The target is a bacterial protein annotated as a degenerate transposase, and the sequence used here may be just one domain of it.

Target sequence: MTIQLSDLGQVYLVCGKTDMRQGIDSLAYLIKSQFNLDPFSGQVYLFCGGRKDRFKALYWDGQGFWLLYKRFENGKLTWPNNEEEVKALTSEQVDWLMKGFSIIPKINVSKSRDFY

Starting design, a 93-residue minibinder: QEEEEDDEEDEEQELLMAEVTAFIDELSEEELDEAFQMLAEENEKAADILSSVKSKGENRLRFMIAMIKGALKQMSREEFLAFKEKFRRRRAQ

The two are predicted to dock like this:
Amino acid sequence: MTIQLSDLGQVYLVCGKTDMRQGIDSLAYLIKSQFNLDPFSGQVYLFCGGRKDRFKALYWDGQGFWLLYKRFENGKLTWPNNEEEVKALTSEQVDWLMKGFSIIPKINVSKSRDFY
Amino acid sequence: QEEEEDDEEDEEQELLMAEVTAFIDELSEEELDEAFQMLAEENEKAADILSSVKSKGENRLRFMIAMIKGALKQMSREEFLAFKEKFRRRRAQ
Repeated sequence: MTIQLSDLGQVYLVCGKTDMRQGIDSLAYLIKSQFNLDPFSGQVYLFCGGRKDRFKALYWDGQGFWLLYKRFENGKLTWPNNEEEVKALTSEQVDWLMKGFSIIPKINVSKSRDFY
Repeated sequence: QEEEEDDEEDEEQELLMAEVTAFIDELSEEELDEAFQMLAEENEKAADILSSVKSKGENRLRFMIAMIKGALKQMSREEFLAFKEKFRRRRAQ
């Protein structure tokens, strides 16, 4: 069984470094207080801390919150550093993220990394 | 240097979060409204959120509980204990 985040709803990436000791309530508060987005919207919100090998996904399913915590056993994530920003991801970008690929197309040494 | 600065759980943080949850879960709706009002008096973000609570309809209570818990869980333990004491004094009057 494979979890497909883009099937749950629009996936939003919270740029920058998030305190990953935070749980559901603190992350929901962060979404509303810092970005004026609704944590009960049914969208998926992604967070990453300083270690860059894991992320949390916050999701309200109509009955309760899910907090999904994925750790990659190989490699590091490339996570946008744009402070105080939230970015909507396409399903293709979500797929790249789940595989540990870069989702930042601005600077690309290989020039084809983001074209899967 | 920047080792695992916020990516790992610890027992003290878990205990604080459990204490906040226990405190909030015992409050009536009226007490929750008062607790949120106290937060809004000292926190501009909470004040902004409080102004949006009325628009939540049937999710108002769930939204309010989540926001209060989230705000309190960002406090230090000393700040949370002070908040609880201030709330209890306010209720006693």

The site includes a target helix carrying Asp25, Ala28, Tyr29, Lys32 and Ser33, along with Phe40, Trp60 and the loop residues Arg21, Asp38 and Arg51. The binder meets it with helices 3 and 4 and an acidic N-terminal loop. All structures and binding changes described here are a computational model's predictions, and none was observed in an experiment. Each step makes a substitution in the incumbent, the best design so far, and is judged against it.

Binder Gln74, on helix 4, packs against target Tyr29. What does Gln74 to His do?

Result: Predicted affinity is essentially unchanged, and Gln74 stays. The histidine keeps the Tyr29 contact, rests on target Ser26, and hydrogen bonds to that serine's backbone and to target Gln22. New hydrogen bonds may gain little when they replace bonds to water.

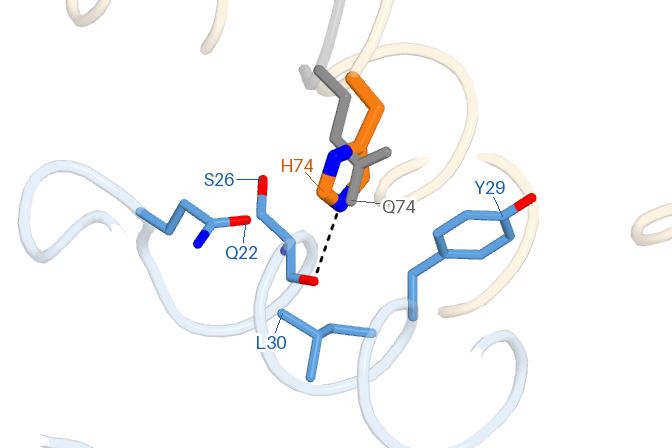
Binder Gln74 to His near target Gln22, Ser26 and Tyr29, with the old side chain gray, the new one orange and target residues blue. Dashes in these pictures mark polar contacts in a single prediction; a bond that most other predictions lack is treated as absent in the text.

In the binder's N-terminal loop, Glu5 only grazes target Lys17. How does Glu5 to Trp compare?

Result: The variant scores level with the incumbent and is set aside. The tryptophan lies against target Arg21, but a contact made from a presumably mobile loop may be worth little.

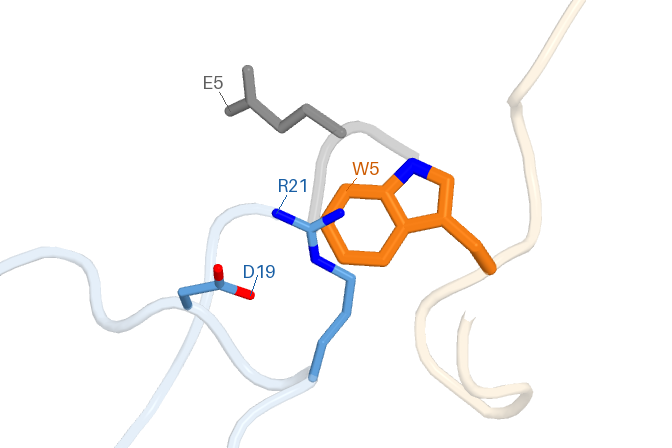
Binder Glu5 to Trp near target Asp19 and Arg21.

Binder Lys86, on helix 5, has no lasting contact with the target. What follows from the charge reversal Lys86 to Glu?

Result: By the model, binding is about as likely as before, so Lys86 remains. The glutamate also finds no partner, which probably explains the indifference.

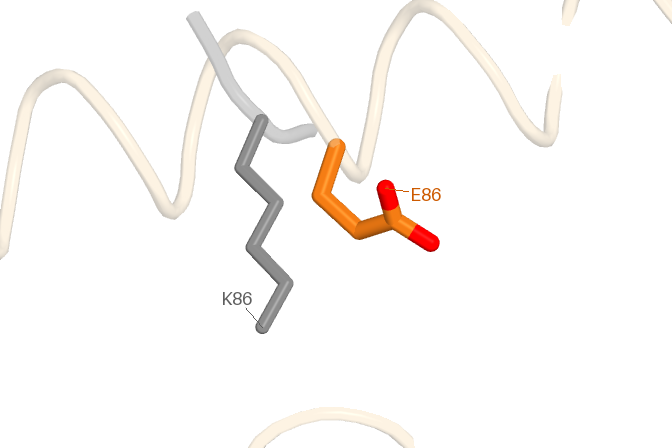
Binder Lys86 to Glu, with no target residue near enough to draw.

Asp7, in the binder's loop, leans on target Arg51. Where does Asp7 to Tyr leave the design?

Result: Expected binding holds steady, and the incumbent stands. The tyrosine leans on the same arginine, so the negative charge here seems dispensable.

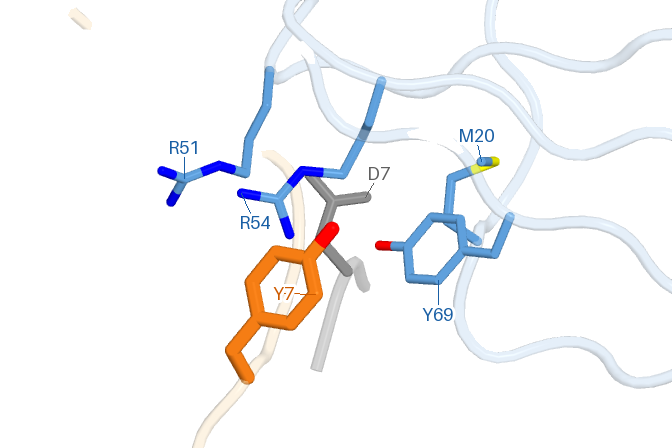
Binder Asp7 to Tyr near target Met20, Arg51, Arg54 and Tyr69.

Binder Ala66, on helix 4, sits against target Phe40. What is the effect of Ala66 to Thr?

Result: Predicted affinity increases greatly, and this variant becomes the incumbent. Threonine meets the same ring, and its small branched side chain plausibly fills the space more snugly. A like-charge approach between binder Lys56 and target Lys32 also disappears, though it returns in later structures and is a doubtful explanation.

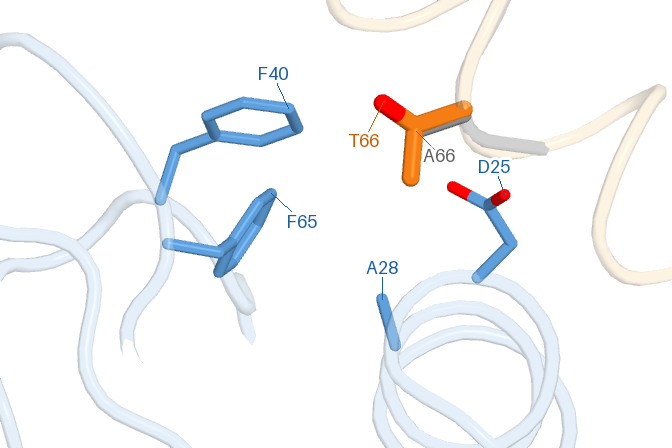
Binder Ala66 to Thr near target Asp25, Ala28, Phe40 and Phe65.

Near the binder's N-terminus, Glu2 brushes target Lys17. What comes of Glu2 to Asn?

Result: The two designs score alike, and Glu2 is kept. The asparagine has no stable partner. Further along the loop, Asp6 gains backbone hydrogen bonds with target Met20 and Arg21, and Asp7 settles on target Arg51, all without evident benefit.

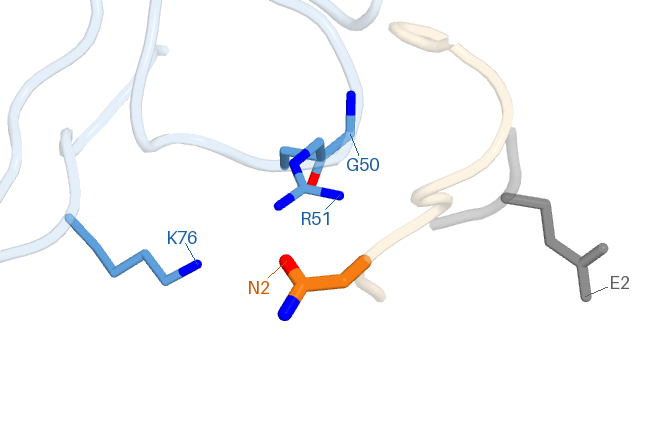
Binder Glu2 to Asn near target Gly50, Arg51 and Lys76.

Binder Thr66 rests on target Phe40. How does the design respond to Thr66 to Asp?

Result: The variant is expected to be a far weaker binder, so Thr66 stays. The model cannot place it on the target with confidence, leaving no reliable contacts to read. Aspartate is close to threonine in size, so the likely trouble is burying a negative charge beside an aromatic ring and near target Asp25.

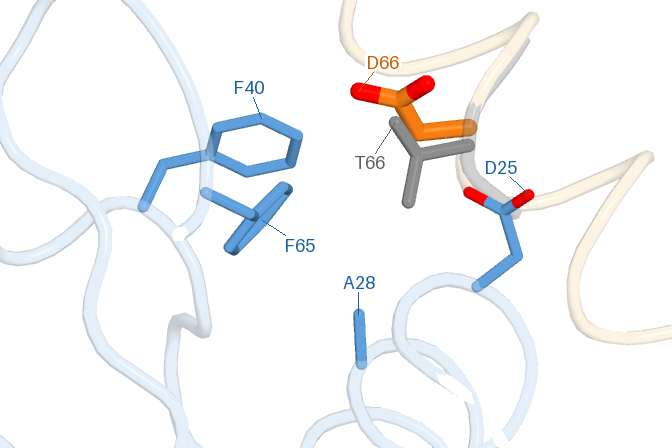
Binder Thr66 to Asp near target Asp25, Ala28, Phe40 and Phe65.

One turn along helix 4, binder Gly70 lightly touches target Asp25, Ser26 and Tyr29. What happens with Gly70 to Ser?

Result: Predicted affinity decreases sharply, and the glycine is retained. This variant has no trustworthy bound arrangement either. The two helices probably approach so closely here that even serine is too large, so a residue with only faint contacts can still matter a great deal.

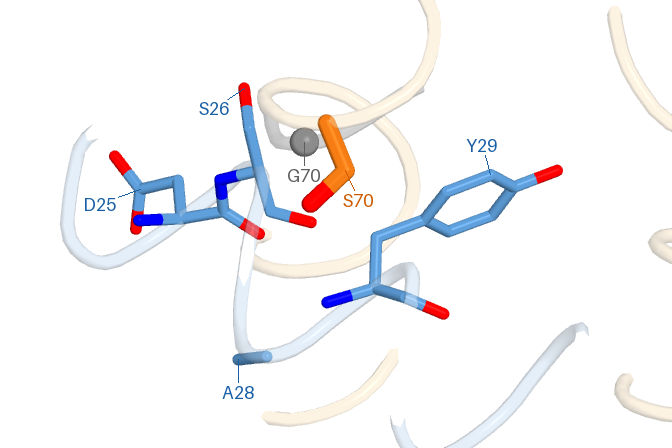
Binder Gly70 to Ser near target Asp25, Ser26, Ala28 and Tyr29.

Binder Glu2 still has just its glancing contact with target Lys17. What about Glu2 to Tyr?

Result: The model finds binding neither more nor less likely, and the incumbent stands. Like asparagine, tyrosine makes no lasting contact, suggesting that this position lies outside the working interface.

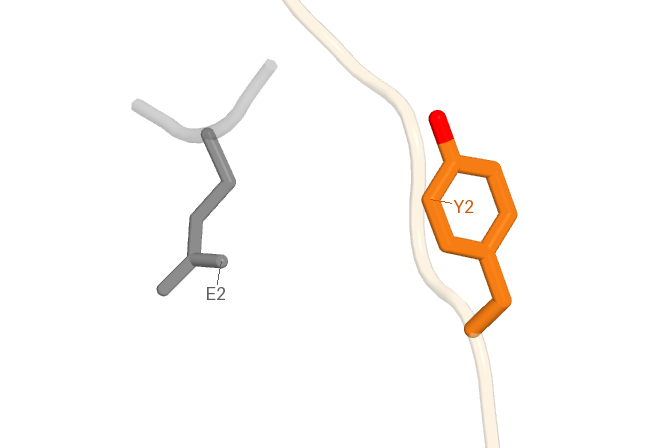
Binder Glu2 to Tyr, with no target residue within drawing range.

On helix 4, binder Lys73 forms a salt bridge with target Asp25. How does Lys73 to Ile fare?

Result: It scores below the incumbent and is dropped. The isoleucine merely skims target Ser26, and binder Lys56 again comes close to target Lys32. The likeliest cost is the lost salt bridge, since a hydrocarbon side chain offers an aspartate no compensating charge.

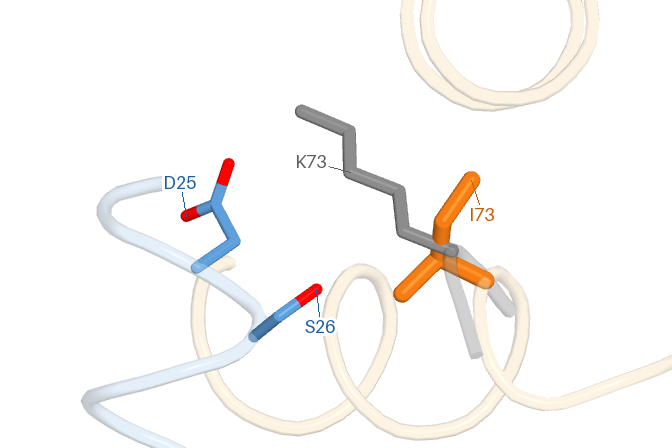
Binder Lys73 to Ile near target Asp25 and Ser26.

Binder Gln13, on helix 1, just reaches target Arg21. What does Gln13 to Tyr bring?

Result: The variant is expected to be a stronger binder and takes over as the incumbent, carrying Thr66 with it. The tyrosine packs against Arg21, and aromatic rings pair well with arginine's flat, positively charged end. Trp5 met the same arginine to no effect, so perhaps the ring needs a helix to hold it in place.

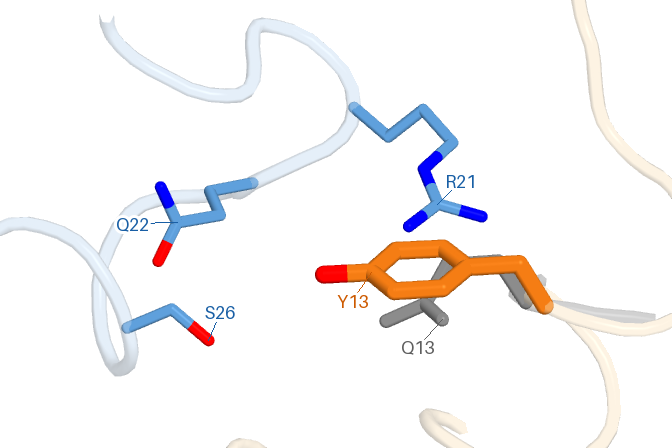
Binder Gln13 to Tyr near target Arg21, Gln22 and Ser26.

A turn further along helix 1, binder Met17 grazes target Ser26. What is the consequence of Met17 to Arg?

Result: By the model, this design is less likely to bind, and Met17 stays. The arginine does hydrogen bond to the backbone of target Arg21. That may not repay the cost of bringing one positive side chain close to another.

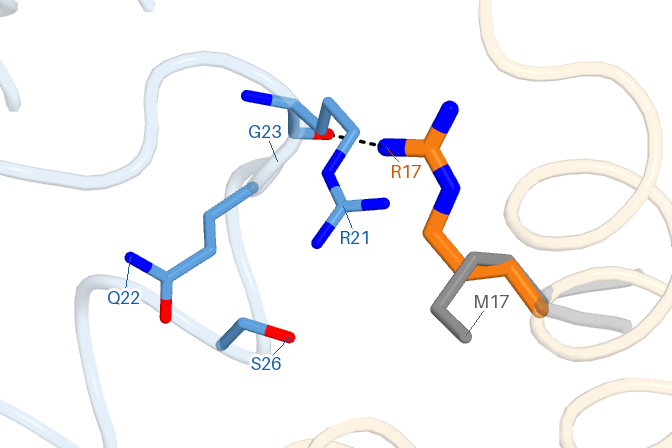
Binder Met17 to Arg near target Arg21, Gln22, Gly23 and Ser26.

In the current incumbent, binder Asp7 only brushes target Arg54. How does the longer acid of Asp7 to Glu compare?

Result: Predicted affinity stays about where it was, and Asp7 remains. The glutamate holds no steady contact. With aspartate, tyrosine and glutamate faring similarly, the position appears to contribute little.

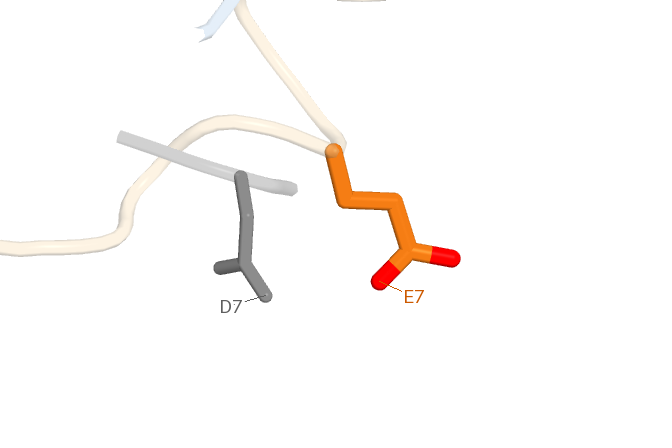
Binder Asp7 to Glu, with no target residue close enough to show.

Binder Ser52, on helix 3, makes faint contact with target Lys32. What does Ser52 to Glu do?

Result: The score is much the same, and the substitution is not adopted. The glutamate forms a salt bridge with Lys32, but water may screen the pair enough to cancel its value.

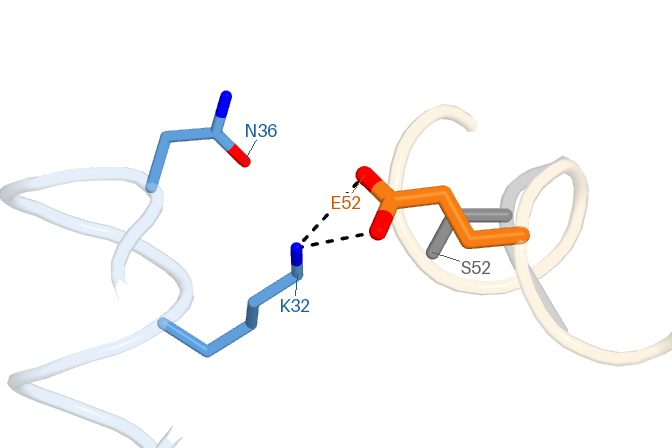
Binder Ser52 to Glu near target Lys32 and Asn36.

Also on helix 3, binder Lys56 makes a salt bridge with target Asp38 while lying near the like charge of target Lys32. What follows from Lys56 to Leu?

Result: The variant is expected to bind about as well as the incumbent, which keeps its place. Leucine has no steady contact with the target. An attraction and a repulsion vanish together, and they may roughly offset each other.

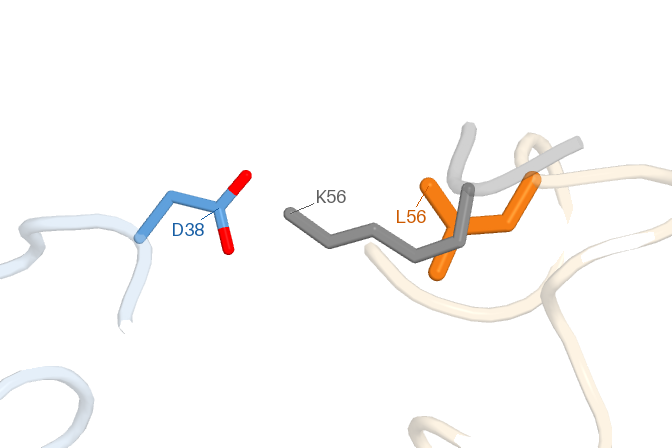
Binder Lys56 to Leu near target Asp38.

Binder Glu5 now lies at the fringe of target Arg51. How does Glu5 to Tyr turn out?

Result: Predicted affinity shows no real shift, so Glu5 stays. The tyrosine only skims target Arg21. As with tryptophan, a ring at this loop position seems to add little.

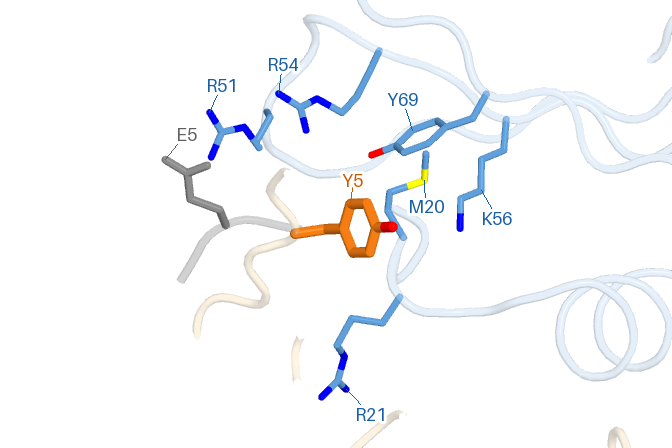
Binder Glu5 to Tyr near target Met20, Arg21, Arg51 and Arg54.

Binder Ile49, on helix 3, nestles against target Tyr29, Lys32 and Ser33. What is the effect of Ile49 to Lys?

Result: Predicted affinity decreases, and Ile49 is kept. The lysine hydrogen bonds to the backbone of target Ser33 and Gln34, bonds through its own backbone to target Lys32, and lies on target Ser33 and Asn36, but it leaves Tyr29. Nearby, binder Leu50 takes up contact with Tyr29, and binder Gln74 bonds to the backbone of target Ser26. Meanwhile binder Lys45 loses target Ser33, and binder Lys56 loses its salt bridge with target Asp38. The new polar contacts apparently cannot replace a well-seated hydrophobic side chain.

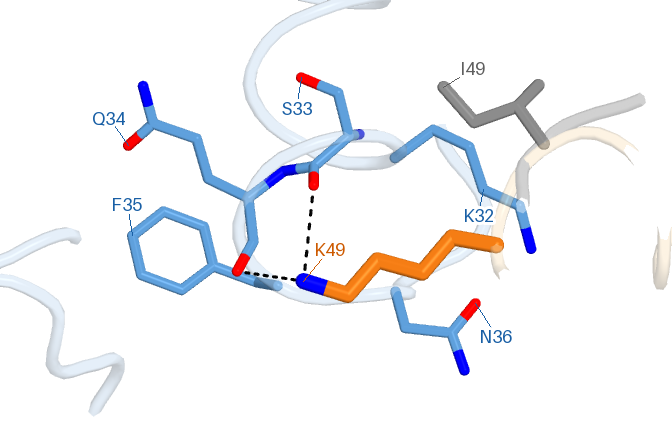
Binder Ile49 to Lys near target Lys32, Ser33, Gln34 and Asn36.

The best design overall combines Ala66 to Thr with Gln13 to Tyr. It scores far above the starting design, and the model is confident of its interface.

Final sequence: QEEEEDDEEDEEYELLMAEVTAFIDELSEEELDEAFQMLAEENEKAADILSSVKSKGENRLRFMITMIKGALKQMSREEFLAFKEKFRRRRAQ

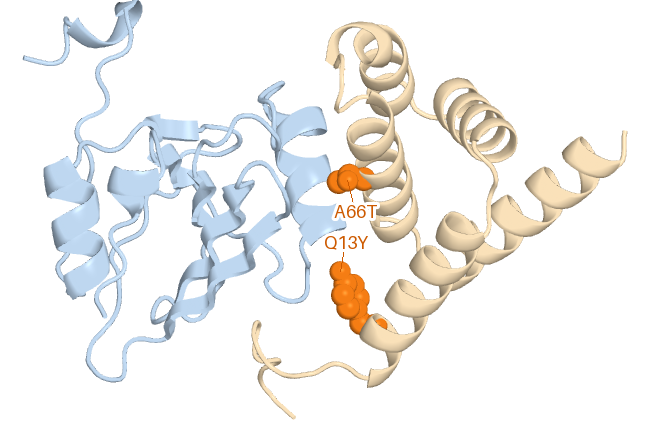
The whole final complex, with the target pale blue, the binder pale orange and the side chains that differ from the start as orange spheres.

The predictions favor a binder that fits closely over the target's Tyr29 helix and neighboring Phe40. On helix 4, that means a small uncharged side chain against Phe40, with Thr66 the best of those tried, glycine at position 70, and a positive Lys73 facing target Asp25. Helix 3 is best served by hydrophobic Ile49 against target Tyr29, Lys32 and Ser33. Helix 1 benefits from aromatic Tyr13 on target Arg21, which also forms a salt bridge with binder Asp10.

Other binder residues complete the modelled interface but are never varied, so their preferences remain untested. Arg62 lies on target Phe40 and Trp60, Phe63 on Lys32 and Phe40, Met67 on Ala28, Tyr29 and Lys32, Lys69 on Asp25, Ala71 on Tyr29, and Lys45 on Ser33.

The predictions argue against a negative charge at binder position 66, even a small side chain at 70, a hydrophobic replacement for Lys73, and positive charges at 17 or 49. The substitutions tried at positions 2, 5, 7, 52, 56, 74 and 86 make little difference. An added hydrogen bond or salt bridge brings no predicted gain in these steps, whereas a closer fit from a helix-mounted side chain appears to.